Scientist: The target is a Pseudomonadota aspartate kinase, possibly just one domain: MAARIRLKQLPGLYAISRLEAGEGIPDWADGPGFVSISRTEDELSIACLQERVPATVRQDSDWVAFKFEGPFAFGETGIVLSVVRPLSENGLGIFVVSTFDGDHLLVKASDGPAAIRLLGEAGHTLL

The starting minibinder is: RRALAMDEVEDVKSLDEAARFVAKKYGLEVEKVSEEEDEVVFASDDYVLTVNKLVEMYVVWVFRR

Backbone model:
């Protein structure tokens, strides 16, 4: 049974920034809105409102964020898949972050209208 | 193409109203070029303005052609 997800579009545009793995987390990373800070041995990756990111930082900008609204049924699988599949099958680039309480989907703003249409056609609710 | 603006519009009655509100806000002279149940597109030679109807609001996208 395919999951049907309620998705809340967040205000503002987001950037995904790339810093060196050994760098300290910059002060601009934490703040209002959705924030994702991931460190691997290869990089420090930060998703946050693009207005906070200094222009000199290596970044991919103009992303729109959608929050997966709960509640999710316990034991429910395929939540992320049900959202990303219609987008990926149609060639849209995505960035997904899962947290303890849920998930966030980012798509390029240029793909925003197409993403909304595709997600609606797949049975999801865009709030 | 690059998104120039993405606005959330509440307290309007239709896709057209949301589009015209944002067009006025940015001083754009655009005309409707397509309409579907939950989406309308307005355009000029230089701009495309797309409106999506969501449950709680309208989202208006402004792109340069």
């Amino acid at each position: 049974m395919a999951a049907r997800i309620r998705l809340k579009q967040l205000p503002g545009l987001y950037a995904i920034s790339r810093l060196e793995a050994g760098e300290g987390i910059p002060d601009w990373a934490d703040g209002p809105g959705f924030v994702s800070i991931s460190r691997t041995e290869d990089e420090l990756s930060i998703a946050c409102l693009q207005e906070r990111v200094p222009a000199t930082v290596r970044q991919d900008s103009d992303w729109v964020a959608f929050k997966f609204e709960g509640p999710f049924a316990f034991g429910e699988t395929g939540i992320v898949l049900s959202v990303v599949r219609p987008l990926s099958e149609n060639g849209l680039g995505i960035f997904v972050v899962s947290t303890f309480d849920g998930d966030h989907l980012l798509v390029k703003a240029s793909d925003g209208p197409a993403a909304i249409r595709l997600l609606g056609e797949a049975g999801h609710t865009l709030l | 193409r690059r998104a120039l603006a993405m606005d959330e519009v509440e307290d309007v009655k239709s896709l057209d109203e949301a589009a015209r509100f944002v067009a006025k806000k940015y001083g754009l002279e655009v005309e409707k070029v397509s309409e579907e149940e939950d989406e309308v597109v307005f355009a000029s030679d230089d701009y495309v303005l797309t409106v999506n109807k969501l449950v709680e609001m309208y989202v208006v996208w402004v792109f340069r052609r």

How does it sit?

Colleague: Structures and binding effects here are all predictions and may be mistaken. The binder lays its sheet against the target's helix around P113, using T50, N52, W61 and F63. Its first strand reaches target P11, G12 and L13, while its L54–E56 loop makes backbone hydrogen bonds with target L126 and L127.

Scientist: Which way does affinity move with T50I and M57K?

Colleague: Upward, in the prediction, making this variant the reference. M57 only grazes the target, whereas K57 hydrogen-bonds to target Q9's side chain and backbone. I50 keeps the contact with target P113 and is more hydrophobic. Either replacement could be responsible.

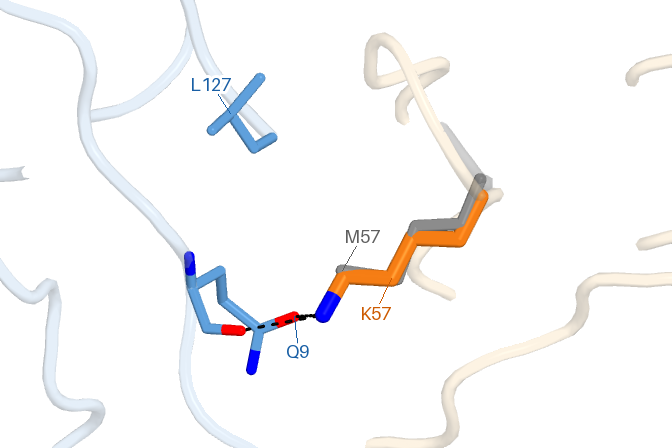
M57K beside target Q9 and L127, with the old side chain gray, the new one orange and target residues blue. In every panel, a dashed line is a polar contact in that particular model; the discussion ignores those that don't recur across predictions.

Scientist: Does the M6Y, F63I variant bind less well than the reference?

Colleague: Yes, far less well, as modelled. Y6 reaches target P11 and the L10 backbone but abandons L13 and V64. I63 loses the phenyl ring's contacts with target A109, S110 and P113, probably for lack of reach.

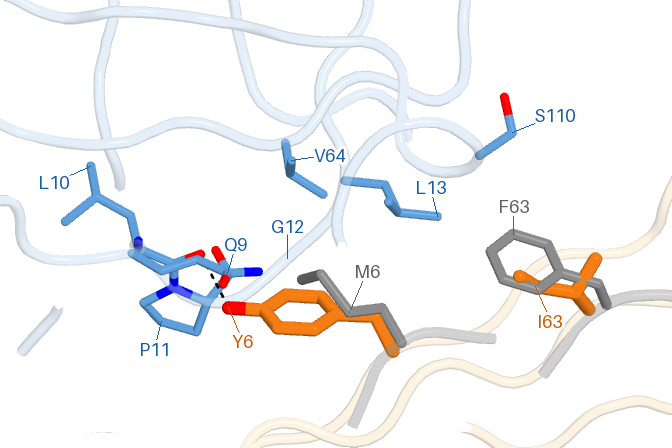
M6Y and F63I with target Q9–L13, V64 and S110.

Scientist: Does A3M, E8D, L54R hold on more tightly?

Colleague: Seemingly not; its predicted grip loosens greatly. M3 adds target L13, but the shorter D8 loses target Q9 and P11. R54 hydrogen-bonds to Q9, yet brings a charge beside target I116, L126 and L127, which may be costly.

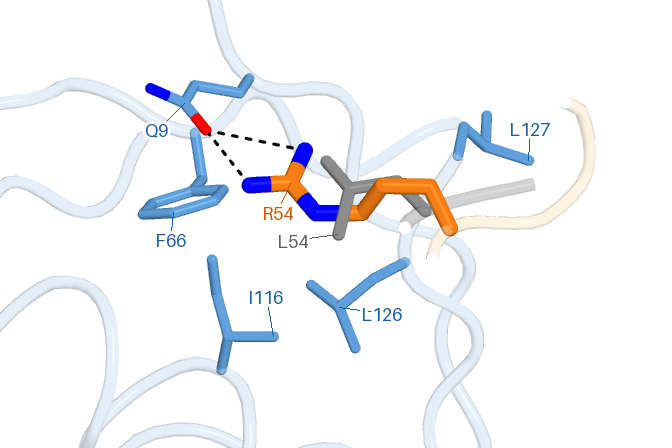
L54R with target Q9, F66, I116, L126 and L127.

Scientist: Where do E8M and N52L take affinity?

Colleague: Sharply downward, by prediction. M8 trades a hydrogen bond to target Q9 for packing along Q9–P11, and L52 adds target P113 to its I116 contact. Binder K57 loses its side-chain bond to Q9. Those lost bonds may matter, but the contacts don't fully explain the drop.

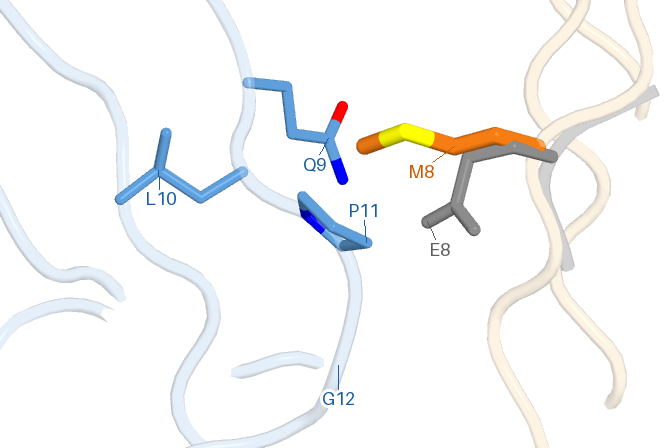
E8M with target Q9, L10, P11 and G12.

Scientist: Is M6A with L54G a weaker binder?

Colleague: Yes, it is predicted to be much weaker. A6 has a backbone hydrogen bond to target Q9 but gives up G12, L13 and V64. G54 loses target I116 and merely brushes L126 and L127. Both replacements strip away nonpolar surface, the likely cause.

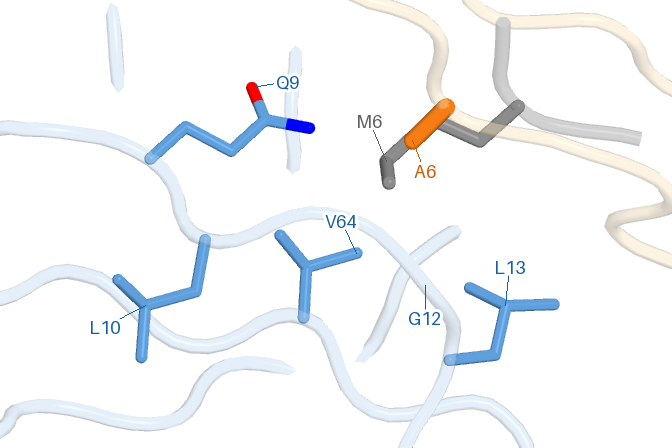
M6A with target Q9, L10, G12, L13 and V64.

Scientist: Do M6Q, W61I and F63V tighten the hold?

Colleague: Apparently not; the computed hold is far looser. The variant has no reliable placement, so its contacts are unknown. In the reference, W61 spans target V64, A109, G112, P113 and I116, with F63 alongside. Smaller branched residues plausibly can't cover that surface, though M6Q may contribute.

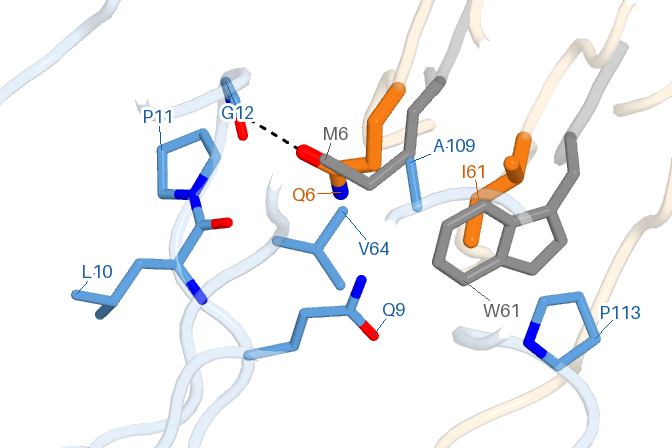
M6Q and W61I with target Q9–G12, V64, A109 and P113.

Scientist: What do M6A and V55I do to affinity?

Colleague: Predicted affinity falls. I55 keeps the backbone bond to target L126 and adds packing there, but A6 only skims the target's Q9, G12 and L13 and loses V64. Again, alanine looks too short.

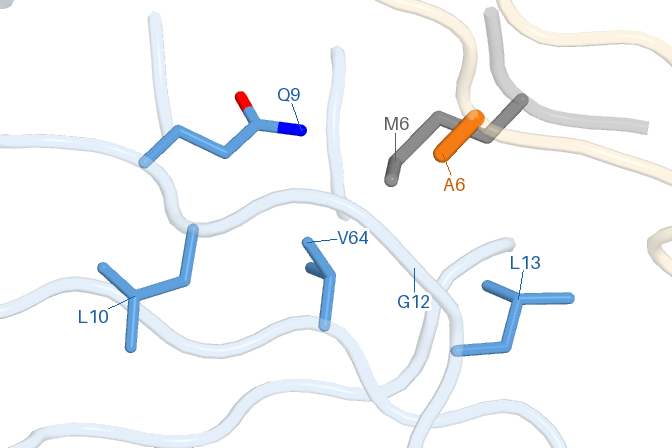
M6A with target Q9, L10, G12, L13 and V64.

Scientist: Does V55T with F63E bind less well?

Colleague: Yes, according to the prediction. T55 adds a hydrogen bond to target L126's backbone. E63, however, loses target P113 and hardly meets A109 and S110. A carboxylate is probably a poor substitute for a ring on this uncharged patch.

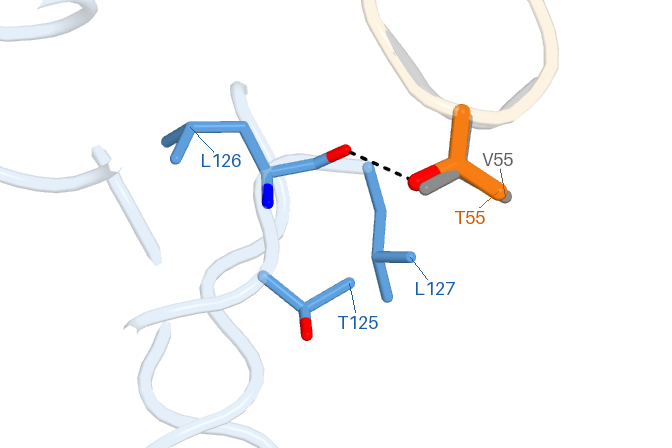
V55T with target T125, L126 and L127.

Scientist: Does the N52W, K57Y variant grip more firmly?

Colleague: Seemingly not; the modelled grip is much weaker. No dependable pose emerges. N52 sits against target I116, where tryptophan may be too bulky, and replacing K57 removes the lysine that bonds to target Q9. The effects can't be separated.

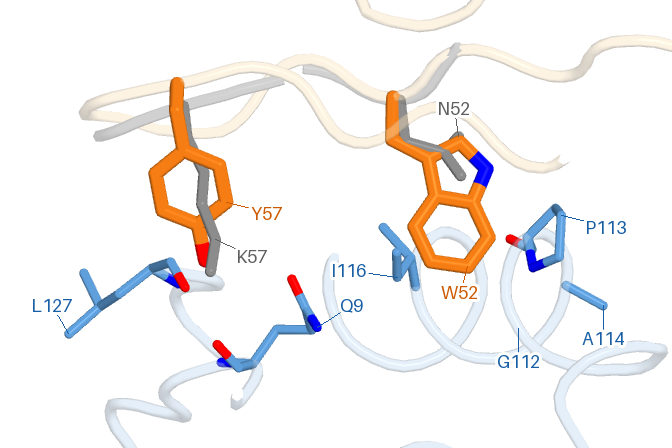
N52W and K57Y, overlaid on the earlier design's pose, with target Q9, G112, P113, A114, I116 and L127.

Scientist: Which direction does affinity go with R1Y, A3Q and L54F?

Colleague: Downward, as computed. Y1 loses a faint contact with target S110, while Q3 rests against target A109. F54 keeps leucine's partners and adds target Q9, but binder M6 loses target G12 and L13, and binder E8 its Q9 bond. Perhaps the larger ring disturbs that region.

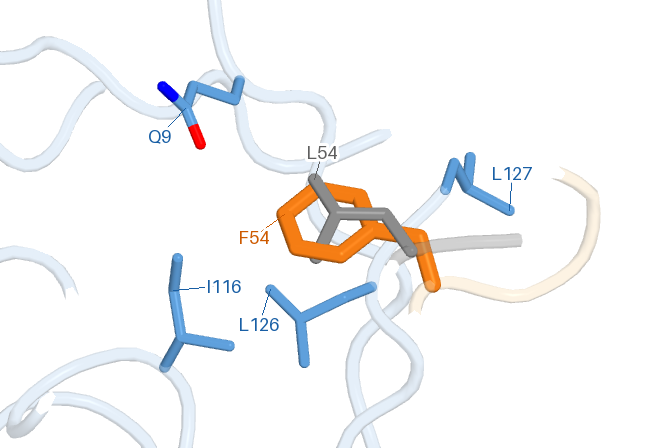
L54F with target Q9, I116, L126 and L127.

Scientist: Does A3L with V55E bind less well than the reference?

Colleague: No, it is predicted to bind better and becomes the reference. L3 bridges target L13 and A109, where alanine hardly reached. E55 keeps the backbone bond to target L126 and adds T125. Binder R1 and N52 gain hydrogen bonds to the target's helix backbone, and binder E39 pairs with target R117, although binder M6 loses target G12 and L13. Either replacement may be behind the gain.

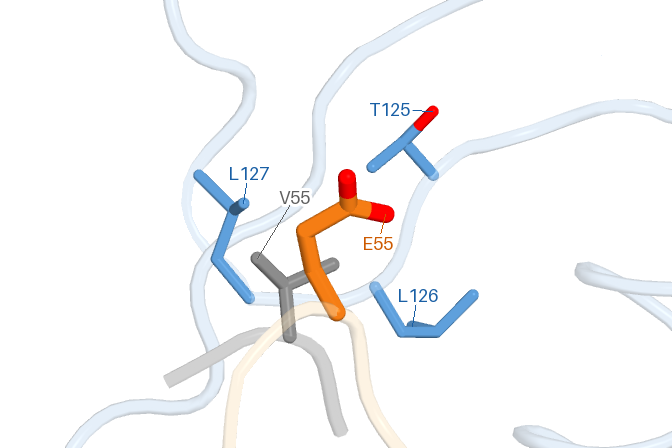
V55E with target T125, L126 and L127.

Scientist: Do R1N, E39K and K57L strengthen the hold?

Colleague: Apparently not; the predicted hold weakens greatly. This variant has no trustworthy pose. In the reference, R1 bonds to target S110's backbone, E39 forms a salt bridge with target R117, and K57 now only grazes target L127. Reversing the charge facing R117 is a plausible culprit.

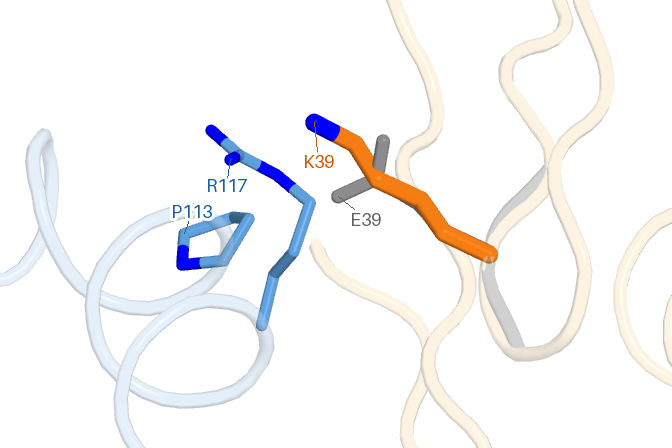
E39K, overlaid on the earlier design's pose, with target P113 and R117.

Scientist: How does affinity respond to E8F, E31R and V41T?

Colleague: It rises in the prediction, and this becomes the reference. E8 only brushes target Q9 by now, whereas F8 lies along Q9, L10 and P11, and binder M6 regains target L13. Binder positions 31 and 41 make no lasting contact before or after. That points to the ring, without isolating it.

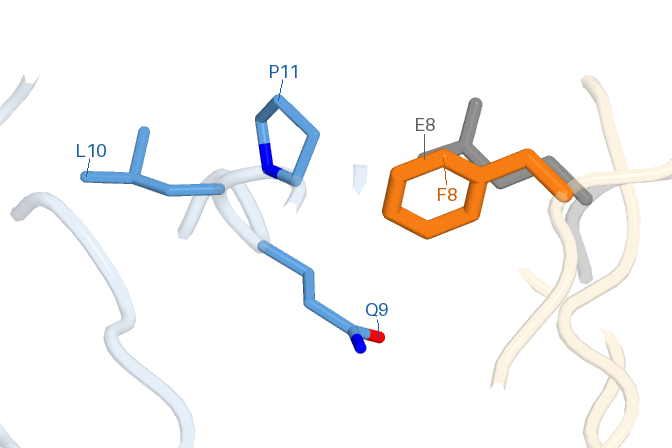
E8F with target Q9, L10 and P11.

Scientist: Is L3Y with I50L a weaker binder?

Colleague: Yes, as modelled. Y3 adds target D62 to L13 and A109, and L50 still meets target P113. But binder M6 loses target L13 and V64, and binder F63 loses A109. The tyrosine may be crowding its neighbours.

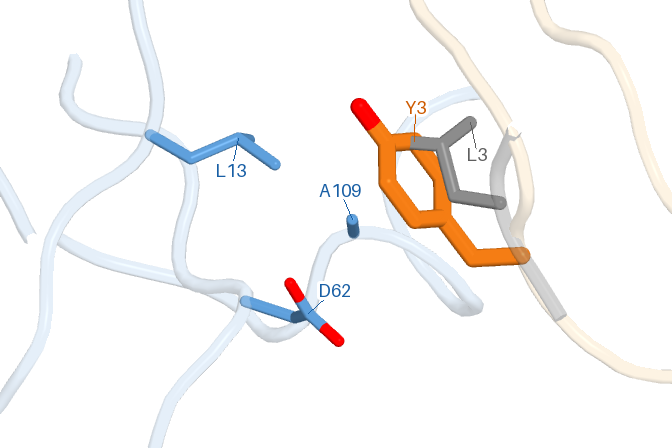
L3Y with target L13, D62 and A109.

Scientist: Does M6Y, V59S, F63L hold on more tightly?

Colleague: Seemingly not; its predicted grip is far looser. Y6 keeps methionine's partners and bonds to the target's L10 and G12 backbone, while the formerly marginal position 59 bonds to target Q9. But L63 loses target A109 and P113 and scarcely reaches S110. The new hydrogen bonds apparently can't make up for the ring.

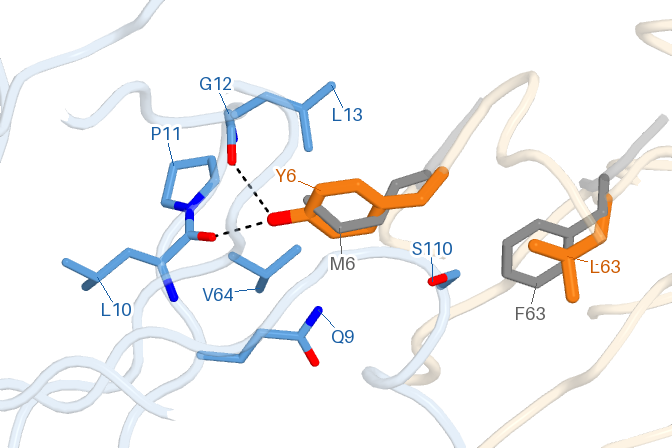
M6Y and F63L with target Q9–L13, V64 and S110.

Scientist: Which way does affinity move with R1N and K57N?

Colleague: Predicted affinity stays about level, and the reference stands. Position 1 loses its bond to target S110, and position 57 its light touch on target L127. Both seem dispensable here, suggesting that E39K or K57L, rather than R1N, drove the earlier collapse.

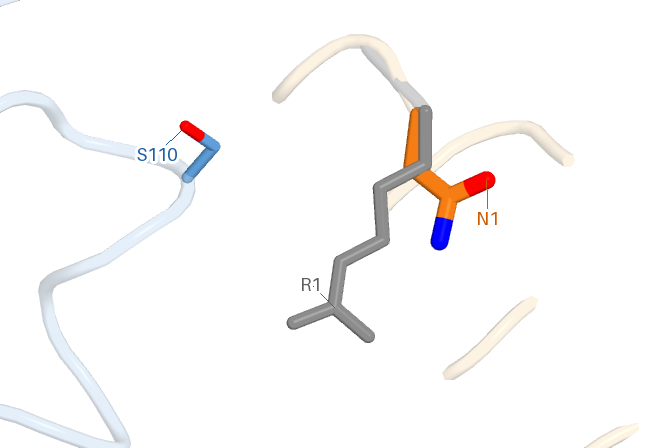
R1N with target S110.

Scientist: Which design is best overall?

Colleague: The one carrying A3L, E8F, E31R, V41T, T50I, V55E and M57K. It has a confidently modelled interface and is predicted to bind far better than the start: RRLLAMDFVEDVKSLDEAARFVAKKYGLEVRKVSEEEDEVTFASDDYVLIVNKLEEKYVVWVFRR

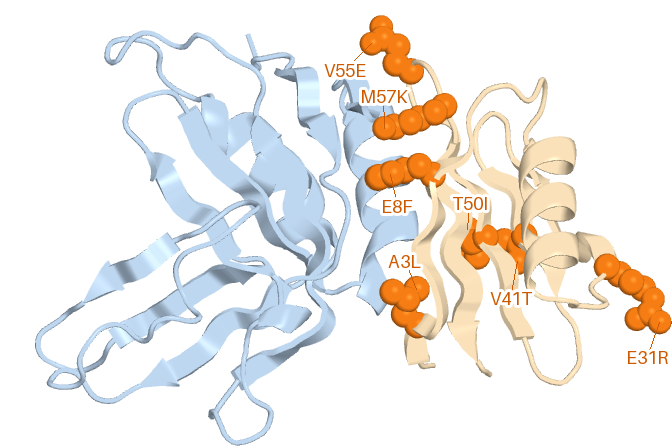
The final complex, target pale blue and binder pale orange, with side chains that differ from the start as orange spheres.

Scientist: So what does this target want from a binder?

Colleague: The predictions favor broad nonpolar coverage, though replacements came in groups, so individual preferences are inferences. Binder W61 and F63 supply rings against the target's helix around P113, supported by I50 and a compact, polar N52. Binder L54 suits target I116, L126 and L127. On the first strand, leucine at 3 and methionine at 6 suit the surface around target L13, and phenylalanine at 8 suits target Q9–P11.

At the edges, they favor keeping binder position 55's backbone bond to target L126, with glutamates at 39 and 55 pairing with target R117 and R6. They argue against shrinking binder positions 6, 54, 61 or 63, putting charge at 54 or 63, reversing the charge at 39, or adding large rings at 3, 6, 52 or 54. Extra hydrogen bonds don't appear to repay lost packing.